Student: The target is mesencephalic astrocyte-derived neurotrophic factor: MRRMWATQGLAVALALSVLPGSRALRPGDCEVCISYLGRFYQDLKDRDVTFSPATIENELIKFCREARGKENRLCYYIGATDDAATKIINEVSKPLAHHIPVEKICEKLKKKDSQICELKYDKQIDLSTVDLKKLRVKELKKILDDWGETCKGCAEKSDYIRKINELMPKYAPKAASARTDL

The starting minibinder is: EEFMEPMREEFDEFFATMERMAANGASEEELAEYQAQFIEELQEELGDDDGELAEWVFEQYVQAYLAQ

Modelled complex:
């Protein structure tokens, strides 16, 4: 026992103030919020930015100017875009100035606006199990686009499938080794 | 753990004050009132309108304090 018990009443009082079973996010909850704010936090750290709420708020507004798609939607819900109607940006900037984990920040934001945590990136196709023949050409093109590849000379769906199978060892080696249908 | 560095000095002072108050015979009510004031200040610093984030932070530091 490291503490003197002039603190015994104190330890009891503190223990009574601590609740068991904190609320935790489920796996996959707040995917965009956690990913985007995590990258933002790392950018602040990499650039050694002063961690004050005002500075972080200004940096988030600048960071959000480059946001597209779901990440721009997140920025809009937080109030970090020019056209945002609701501004809760200080509920990001203040706790982030104290290095509160982005998961906890996103958990709190979920209670303010559930839309923030409902944002998810487009479903990634599980290349280890998917039947490429069942995908549409649009979806096959997206796989290639995500790899930064184009299918020159592709005229038919089978051309896209062949190209994906050729490139899979390069871009998705675990999926390539797990598949038996090629 | 990094989140516990910016507020560590404030929490060290909080625990030292609570220990001193207890040693000087402060009532449970006096201790609870001081704790409530500290948590209210924590809420304002964190931008935490409902107190849940502040209570979570407080719990982390209390658990660390009790484990020492």
């Amino acid at each position: 026992m490291r503490r003197m018990w002039a603190t015994q009443g104190l330890a009891v009082a503190l223990a009574l103030s601590v609740l068991p079973g904190s609320r935790a996010l489920r796996p996959g909850d707040c995917e965009v919020c956690i990913s985007y704010l995590g990258r933002f936090y790392q950018d602040l750290k990499d650039r050694d930015v002063t961690f004050s709420p005002a500075t972080i708020e200004n940096e988030l507004i600048k960071f959000c100017r480059e946001a597209r798609g779901k990440e721009n939607r997140l920025c809009y819900y937080i109030g970090a875009t020019d056209d945002a109607a609701t501004k809760i940006i200080n509920e990001v900037s203040k706790p982030l100035a104290h290095h509160i984990p982005v998961e906890k920040i996103c958990e709190k934001l979920k209670k303010k606006d559930s839309q923030i945590c409902e944002l998810k990136y487009d479903k990634q196709i599980d290349l280890s199990t998917v039947d490429l023949k069942k995908l549409r050409v649009k979806e096959l093109k997206k796989i290639l686009d995500d790899w930064g590849e184009t299918c020159k000379g592709c005229a038919e769906k089978s051309d896209y499938i062949r190209k994906i199978n050729e490139l899979m060892p390069k871009y998705a080696p675990k999926a390539a080794s797990a598949r038996t249908d090629l | 753990e990094e989140f516990m560095e910016p507020m560590r000095e404030e929490f060290d002072e909080f625990f030292a004050t609570m220990e001193r108050m207890a040693a000087n015979g402060a009532s449970e009510e006096e201790l609870a009132e001081y704790q409530a004031q500290f948590i209210e200040e924590l809420q304002e610093e964190l931008g935490d309108d409902d107190g849940e984030l502040a209570e979570w932070v407080f719990e982390q530091y209390v658990q660390a304090y009790l484990a020492q």

Where do they meet?

Tutor: The binder's three helices cover the target's hydrophobic N-terminal helix, around Leu10 and Leu14, and a patch spanning Pro95 to Pro101, bordered by Lys104, Lys108, Lys111 and Lys112. All structures and binding effects here are a model's plausible guesses, not measurements.

Student: Do the binder substitutions D48N, Q63A and L66I disrupt association?

Tutor: Yes, predicted association is disrupted. Loop residue Asp48 pairs with the target's Lys108, a salt bridge neutral asparagine cannot make. In helix 3, Gln63 grazes Val18 and Leu66 meets Ala11. The mutant has no reliable pose, so the cause is uncertain.

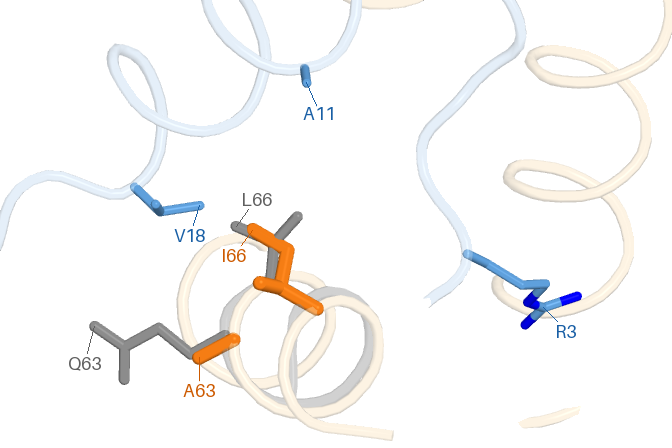
L66I and Q63A near target Arg3, Ala11 and Val18, with old side chains gray, new ones orange and target residues blue. Each close-up shows one of several predicted models, with close polar atoms joined by dashes; the text follows the consensus of the predictions, so the two can differ.

Student: True or false: F3P, E19R and A22V change binding very little.

Tutor: True, as modelled. In helix 1, Pro3 gives up Phe3's contacts with target His99, Ile100 and Pro101, while Val22 gains Leu10, which Arg19 touches as Glu19 did. Loss and gain may cancel. The starting design remains the incumbent.

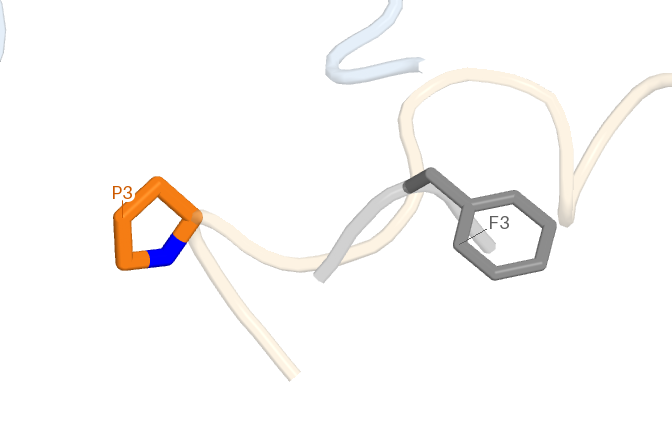
F3P, with the old binder laid onto the new pose and no target residue close enough to draw.

Student: What happens with E44D and L46S?

Tutor: Predicted binding deteriorates, with no dependable pose. In helix 2, Glu44 only brushes target Lys94, but Leu46 rests against His98 and Ile100. Small, polar serine plausibly leaves that patch uncovered.

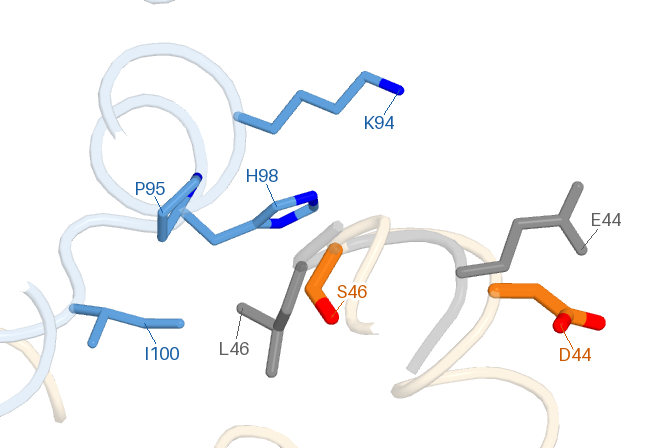
L46S and E44D near target Lys94, Pro95, His98 and Ile100.

Student: Do P6H, L46I and L53F disrupt association?

Tutor: No, predicted association is promoted, and this mutant becomes the incumbent. His6 keeps Pro6's contacts with target His98 and His99, while Ile46 retains His98 but loses Ile100. In helix 3, Phe53 extends leucine's reach from Pro95 and Ile100 to Lys104, Ile105 and Lys108. Its ring may fill that hollow better, though no substitution is isolated. The binder's Glu45 also gains a backbone hydrogen bond with His98.

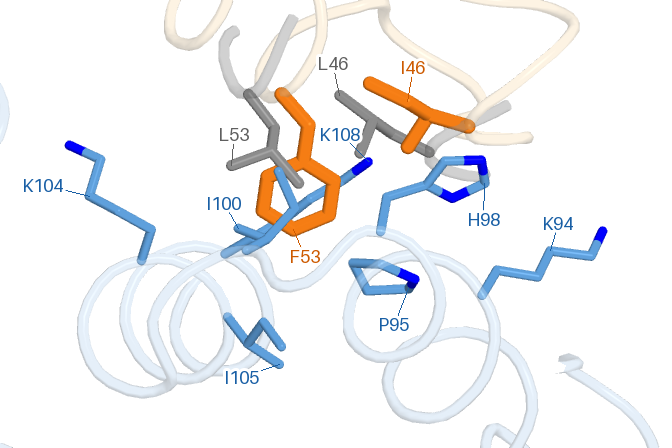
L53F and L46I among target Pro95, His98, Ile100, Lys104, Ile105 and Lys108.

Student: True or false: F15L, E45L and I46K change binding very little.

Tutor: False; computed binding deteriorates sharply, leaving no trustworthy pose. Phe15, in helix 1, only skims target Leu10 and Leu14, whereas Glu45 and Ile46 both lie against His98. Lysine at 46 may bring charge where a hydrophobic group fits better.

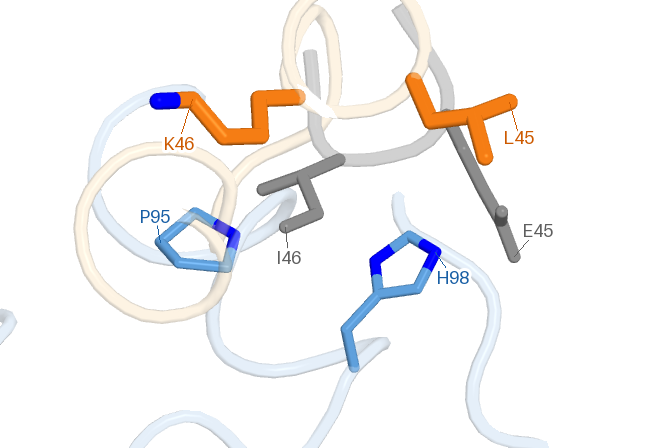
E45L and I46K, laid onto the incumbent's pose, near target Pro95 and His98.

Student: What happens with H6E, I46L and F53L?

Tutor: Binding is expected to deteriorate. Leu46 regains target Ile100, but Leu53 loses Ile100 and Ile105, and Glu6 loses His99. The backbone hydrogen bond to His98 also goes. Restoring contact at 46 apparently cannot offset the rest.

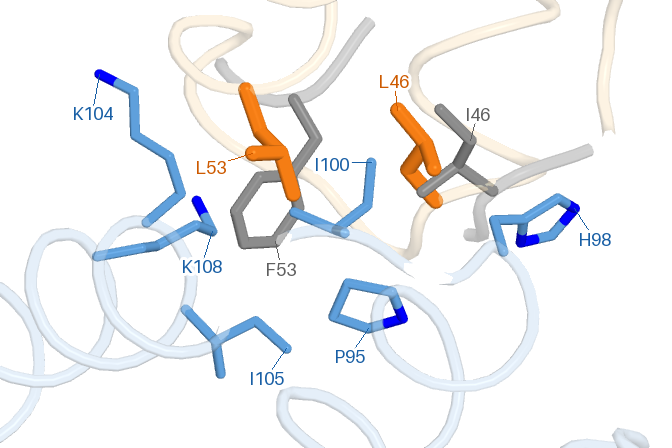
F53L and I46L around target His98, Ile100 and Ile105.

Student: Do F3Y and F15L disrupt association?

Tutor: Yes, in the prediction. Tyr3 keeps phenylalanine's contacts with target His99 and Pro101. The smaller Leu15 still skims Leu10 but loses Leu14. Such small shifts hardly explain the decline.

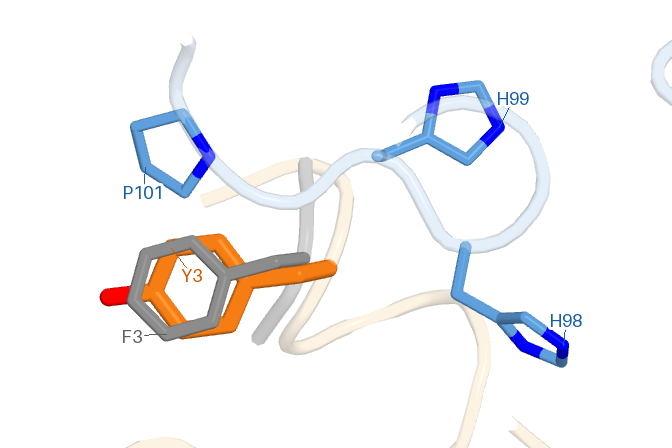
F3Y beside target His98, His99 and Pro101.

Student: True or false: F3Y, F53L and E59Q change binding very little.

Tutor: False; modelled binding deteriorates. Tyr3 keeps the same partners, and position 59 in helix 3 trades a glancing contact with target Leu19 for one with Val18. Leu53 again loses Ile100 and Ile105, making it the likeliest cause.

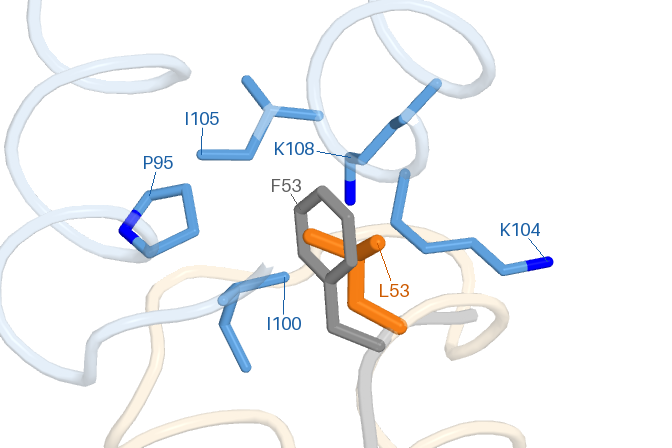
F53L among target Pro95, Ile100, Lys104, Ile105 and Lys108.

Student: What happens with F3Y, E28Q and Y61M?

Tutor: Predicted binding improves, giving a new incumbent. Tyr3 still covers target His99 and Pro101, Gln28 in helix 2 newly grazes Gly9, and position 61 in helix 3 has no steady contact either way. The contacts do not account for the gain.

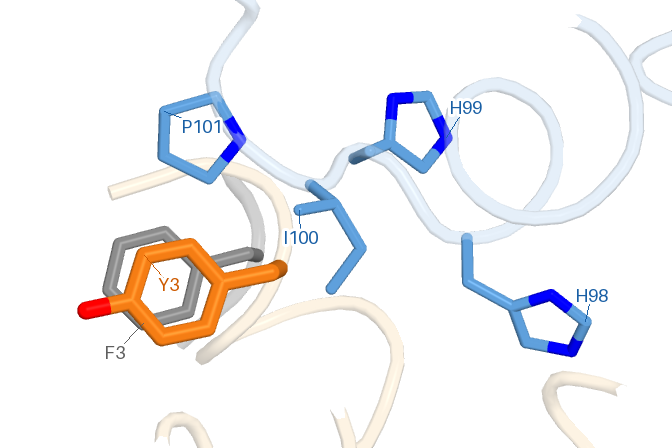
F3Y near target His98, His99, Ile100 and Pro101.

Student: Do Y3F, Q28M and L31I disrupt association?

Tutor: Yes, predicted association is severely disrupted. Yet Phe3 keeps tyrosine's partners, Met28 reaches target Ala13, position 31 in helix 2 stays out of steady contact, and other hydrophobic contacts appear. Nothing here explains the drop, but more contact evidently need not help.

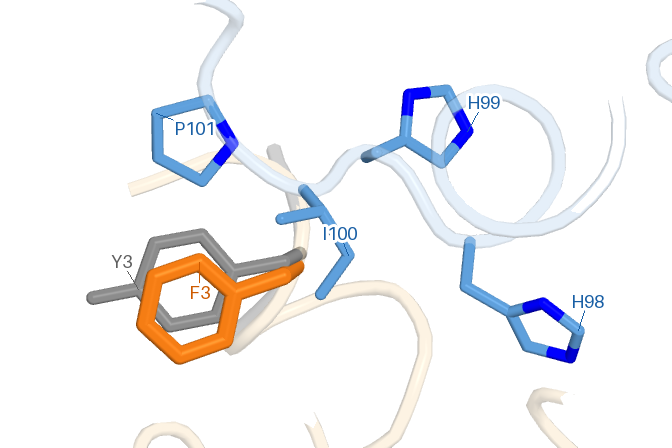
Y3F near target His98, His99, Ile100 and Pro101.

Student: True or false: M7F and A22I change binding very little.

Tutor: False; computed binding improves, and this mutant takes over as incumbent. Both helix 1 positions keep their target partners, His98 for Phe7 and Trp5 for Ile22. A rigid ring and a larger branched side chain may cover those aromatic residues better, although their shares cannot be separated.

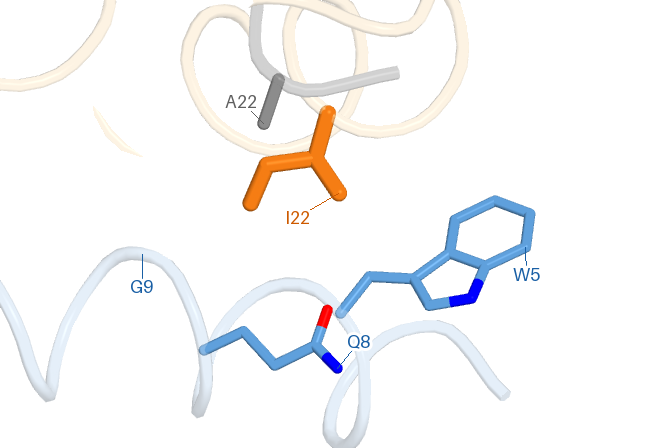
A22I beside target Trp5, Gln8 and Gly9.

Student: What happens with E19L, E52R and E59L?

Tutor: Predicted binding deteriorates greatly, and the pose becomes uncertain. In the incumbent, Glu19 touches target Ala6, Glu59 has no steady partner, and Glu52, in helix 3, pairs with Lys111 despite nearby Glu107. Arginine would break that pair, and all three substitutions remove negative charge from a binder that faces several lysines.

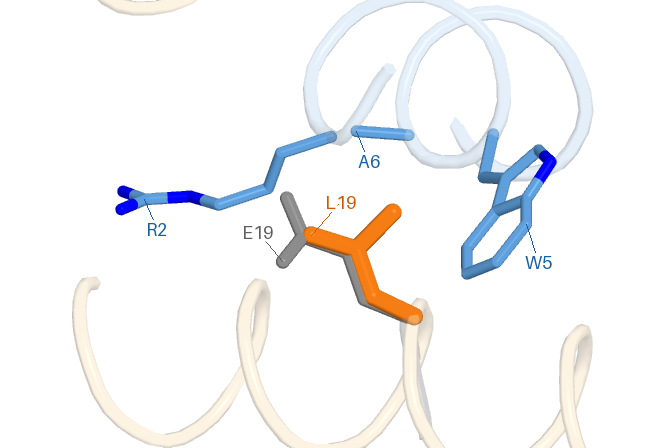
E19L, laid onto the incumbent's pose, near target Arg2, Trp5 and Ala6.

Student: Do D49L, E52Q and F53Q disrupt association?

Tutor: Yes, heavily, according to the model, which finds no convincing pose. Loop residue Asp49 bridges to target Lys108 and Lys112, and Glu52 to Lys111. Neutral replacements forfeit those salt bridges, while polar glutamine probably suits Phe53's hydrophobic hollow poorly.

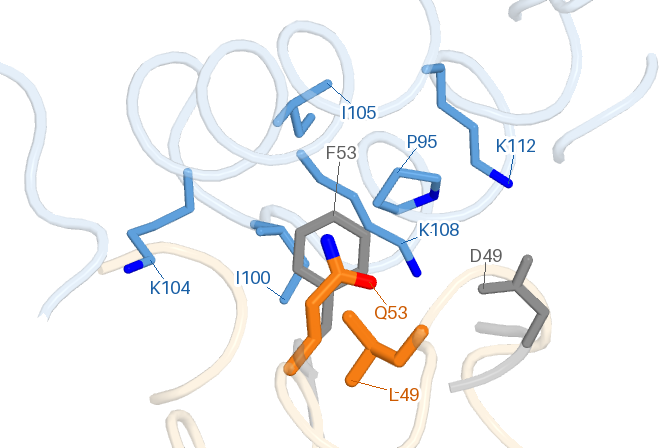
F53Q and D49L, laid onto the incumbent's pose, near target Ile100, Ile105, Lys108 and Lys112.

Student: True or false: F15L, E45K and F53L change binding very little.

Tutor: False; expected binding deteriorates steeply. Leu15 keeps target Leu10. Lys45 preserves the backbone hydrogen bond to His98 but no longer nestles against it, and Leu53 once more loses Ile100 and Ile105. Thinner coverage of this patch is a plausible cause.

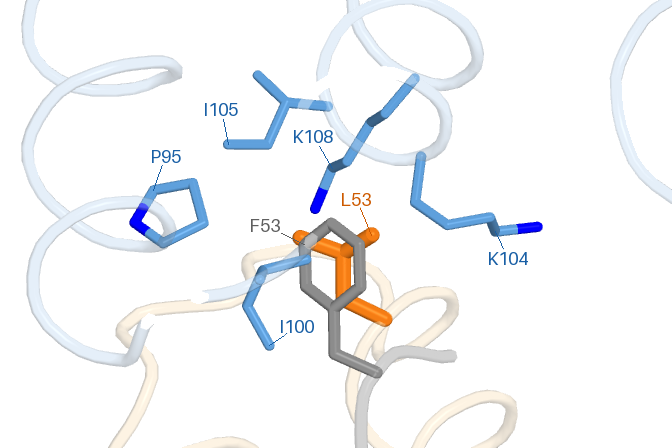
F53L among target Pro95, Ile100, Lys104, Ile105 and Lys108.

Student: What happens with Q35L, D48R and D50E?

Tutor: Modelled binding deteriorates badly, with no settled pose. Gln35, in helix 2, lightly touches the target's N-terminal helix. In the loop, Asp48 lies near Lys108 and Asp50 pairs with it. Arginine could repel that lysine, and the longer glutamate might misplace its charge.

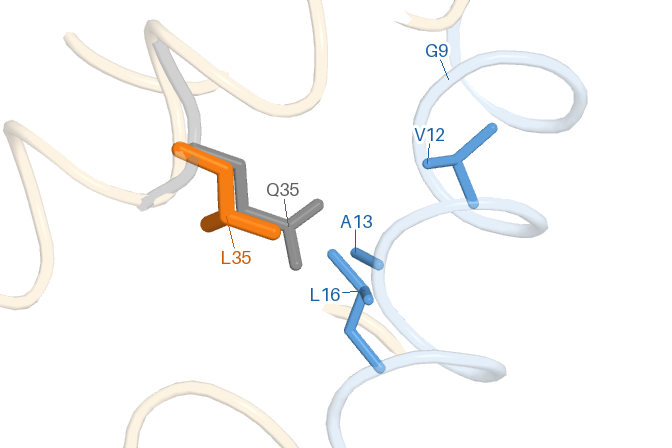
Q35L, laid onto the incumbent's pose, near target Gly9, Val12, Ala13 and Leu16.

Student: Do H6T, Q35M and I46E disrupt association?

Tutor: Yes, predicted association is strongly disrupted. Thr6 loses target His99, and Met35 shifts to Ser17. Glu46 still touches His98, but the backbone hydrogen bonds from binder Glu45 to His98 and Gly47 to Lys94 vanish. A charge at 46 may unsettle this stretch.

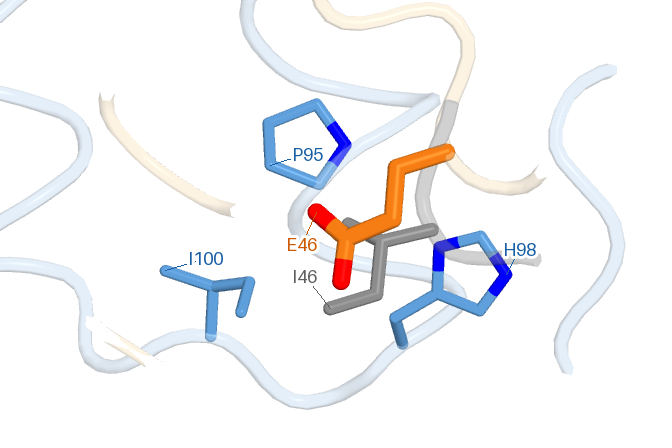
I46E near target Pro95, His98 and Ile100.

Student: True or false: E19D, D50G and E52A change binding very little.

Tutor: False; computed binding deteriorates. Position 19 moves from target Ala6 to Trp5. Gly50 and Ala52 surrender the salt bridges to Lys108 and Lys111, and Asp49 loses its own. Asp48 picks up Lys108, apparently too little compensation.

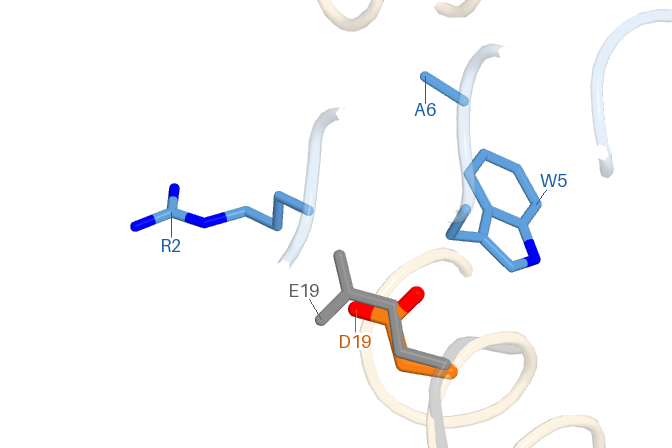
E19D near target Arg2, Trp5 and Ala6.

Student: What happens with Y3V, E52D and W56E?

Tutor: Predicted binding deteriorates dramatically, without a credible pose. The binder's Tyr3 and helix 3 residue Trp56 both cover target Pro101, also touching His99 and Lys104 respectively. Valine and glutamate lack those broad rings, and the shorter Asp52 may struggle to reach Lys111.

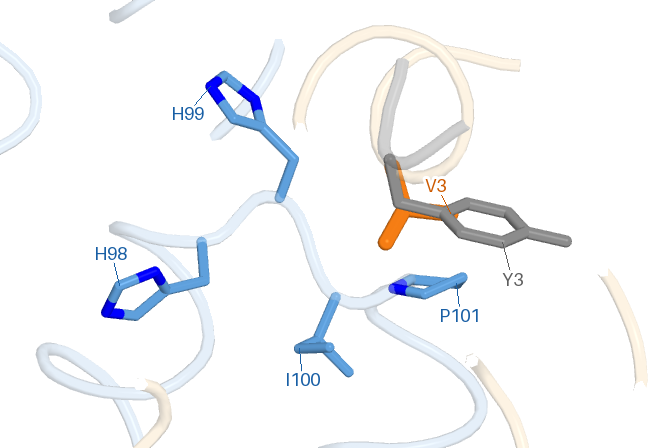
Y3V near target His98, His99, Ile100 and Pro101.

Student: Which design is best overall?

Tutor: The incumbent carrying F3Y, P6H, M7F, A22I, E28Q, L46I, L53F and Y61M has a confidently modelled interface and far better predicted binding than the start: EEYMEHFREEFDEFFATMERMIANGASQEELAEYQAQFIEELQEEIGDDDGEFAEWVFEQMVQAYLAQ

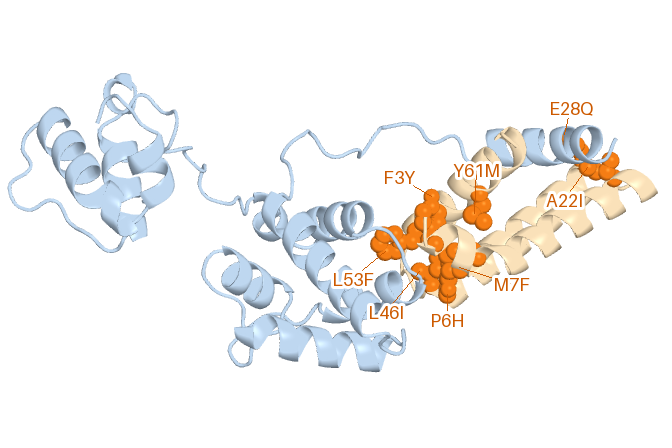
The final complex, with the target pale blue, the binder pale orange and side chains that differ from the start as orange spheres.

Student: So what does this target want?

Tutor: The predictions favor hydrophobic and aromatic cover for the target's Pro95 to Ile105 region. That means binder Phe53 against Ile100 and Ile105, Tyr3 and Trp56 at Pro101, and His6, Phe7 and Ile46 around His98, with backbone hydrogen bonds at Glu45 and Gly47. They also favor acids at 49, 50 and 52 facing the lysines, and Ile22, Phe15, Val62 and Tyr65 along the target's N-terminal helix.

Avoid polar or charged residues at 46, smaller ones at 53, and neutralizing or reversing the acids from 48 to 52. Since substitutions always come in groups, each preference remains an inference.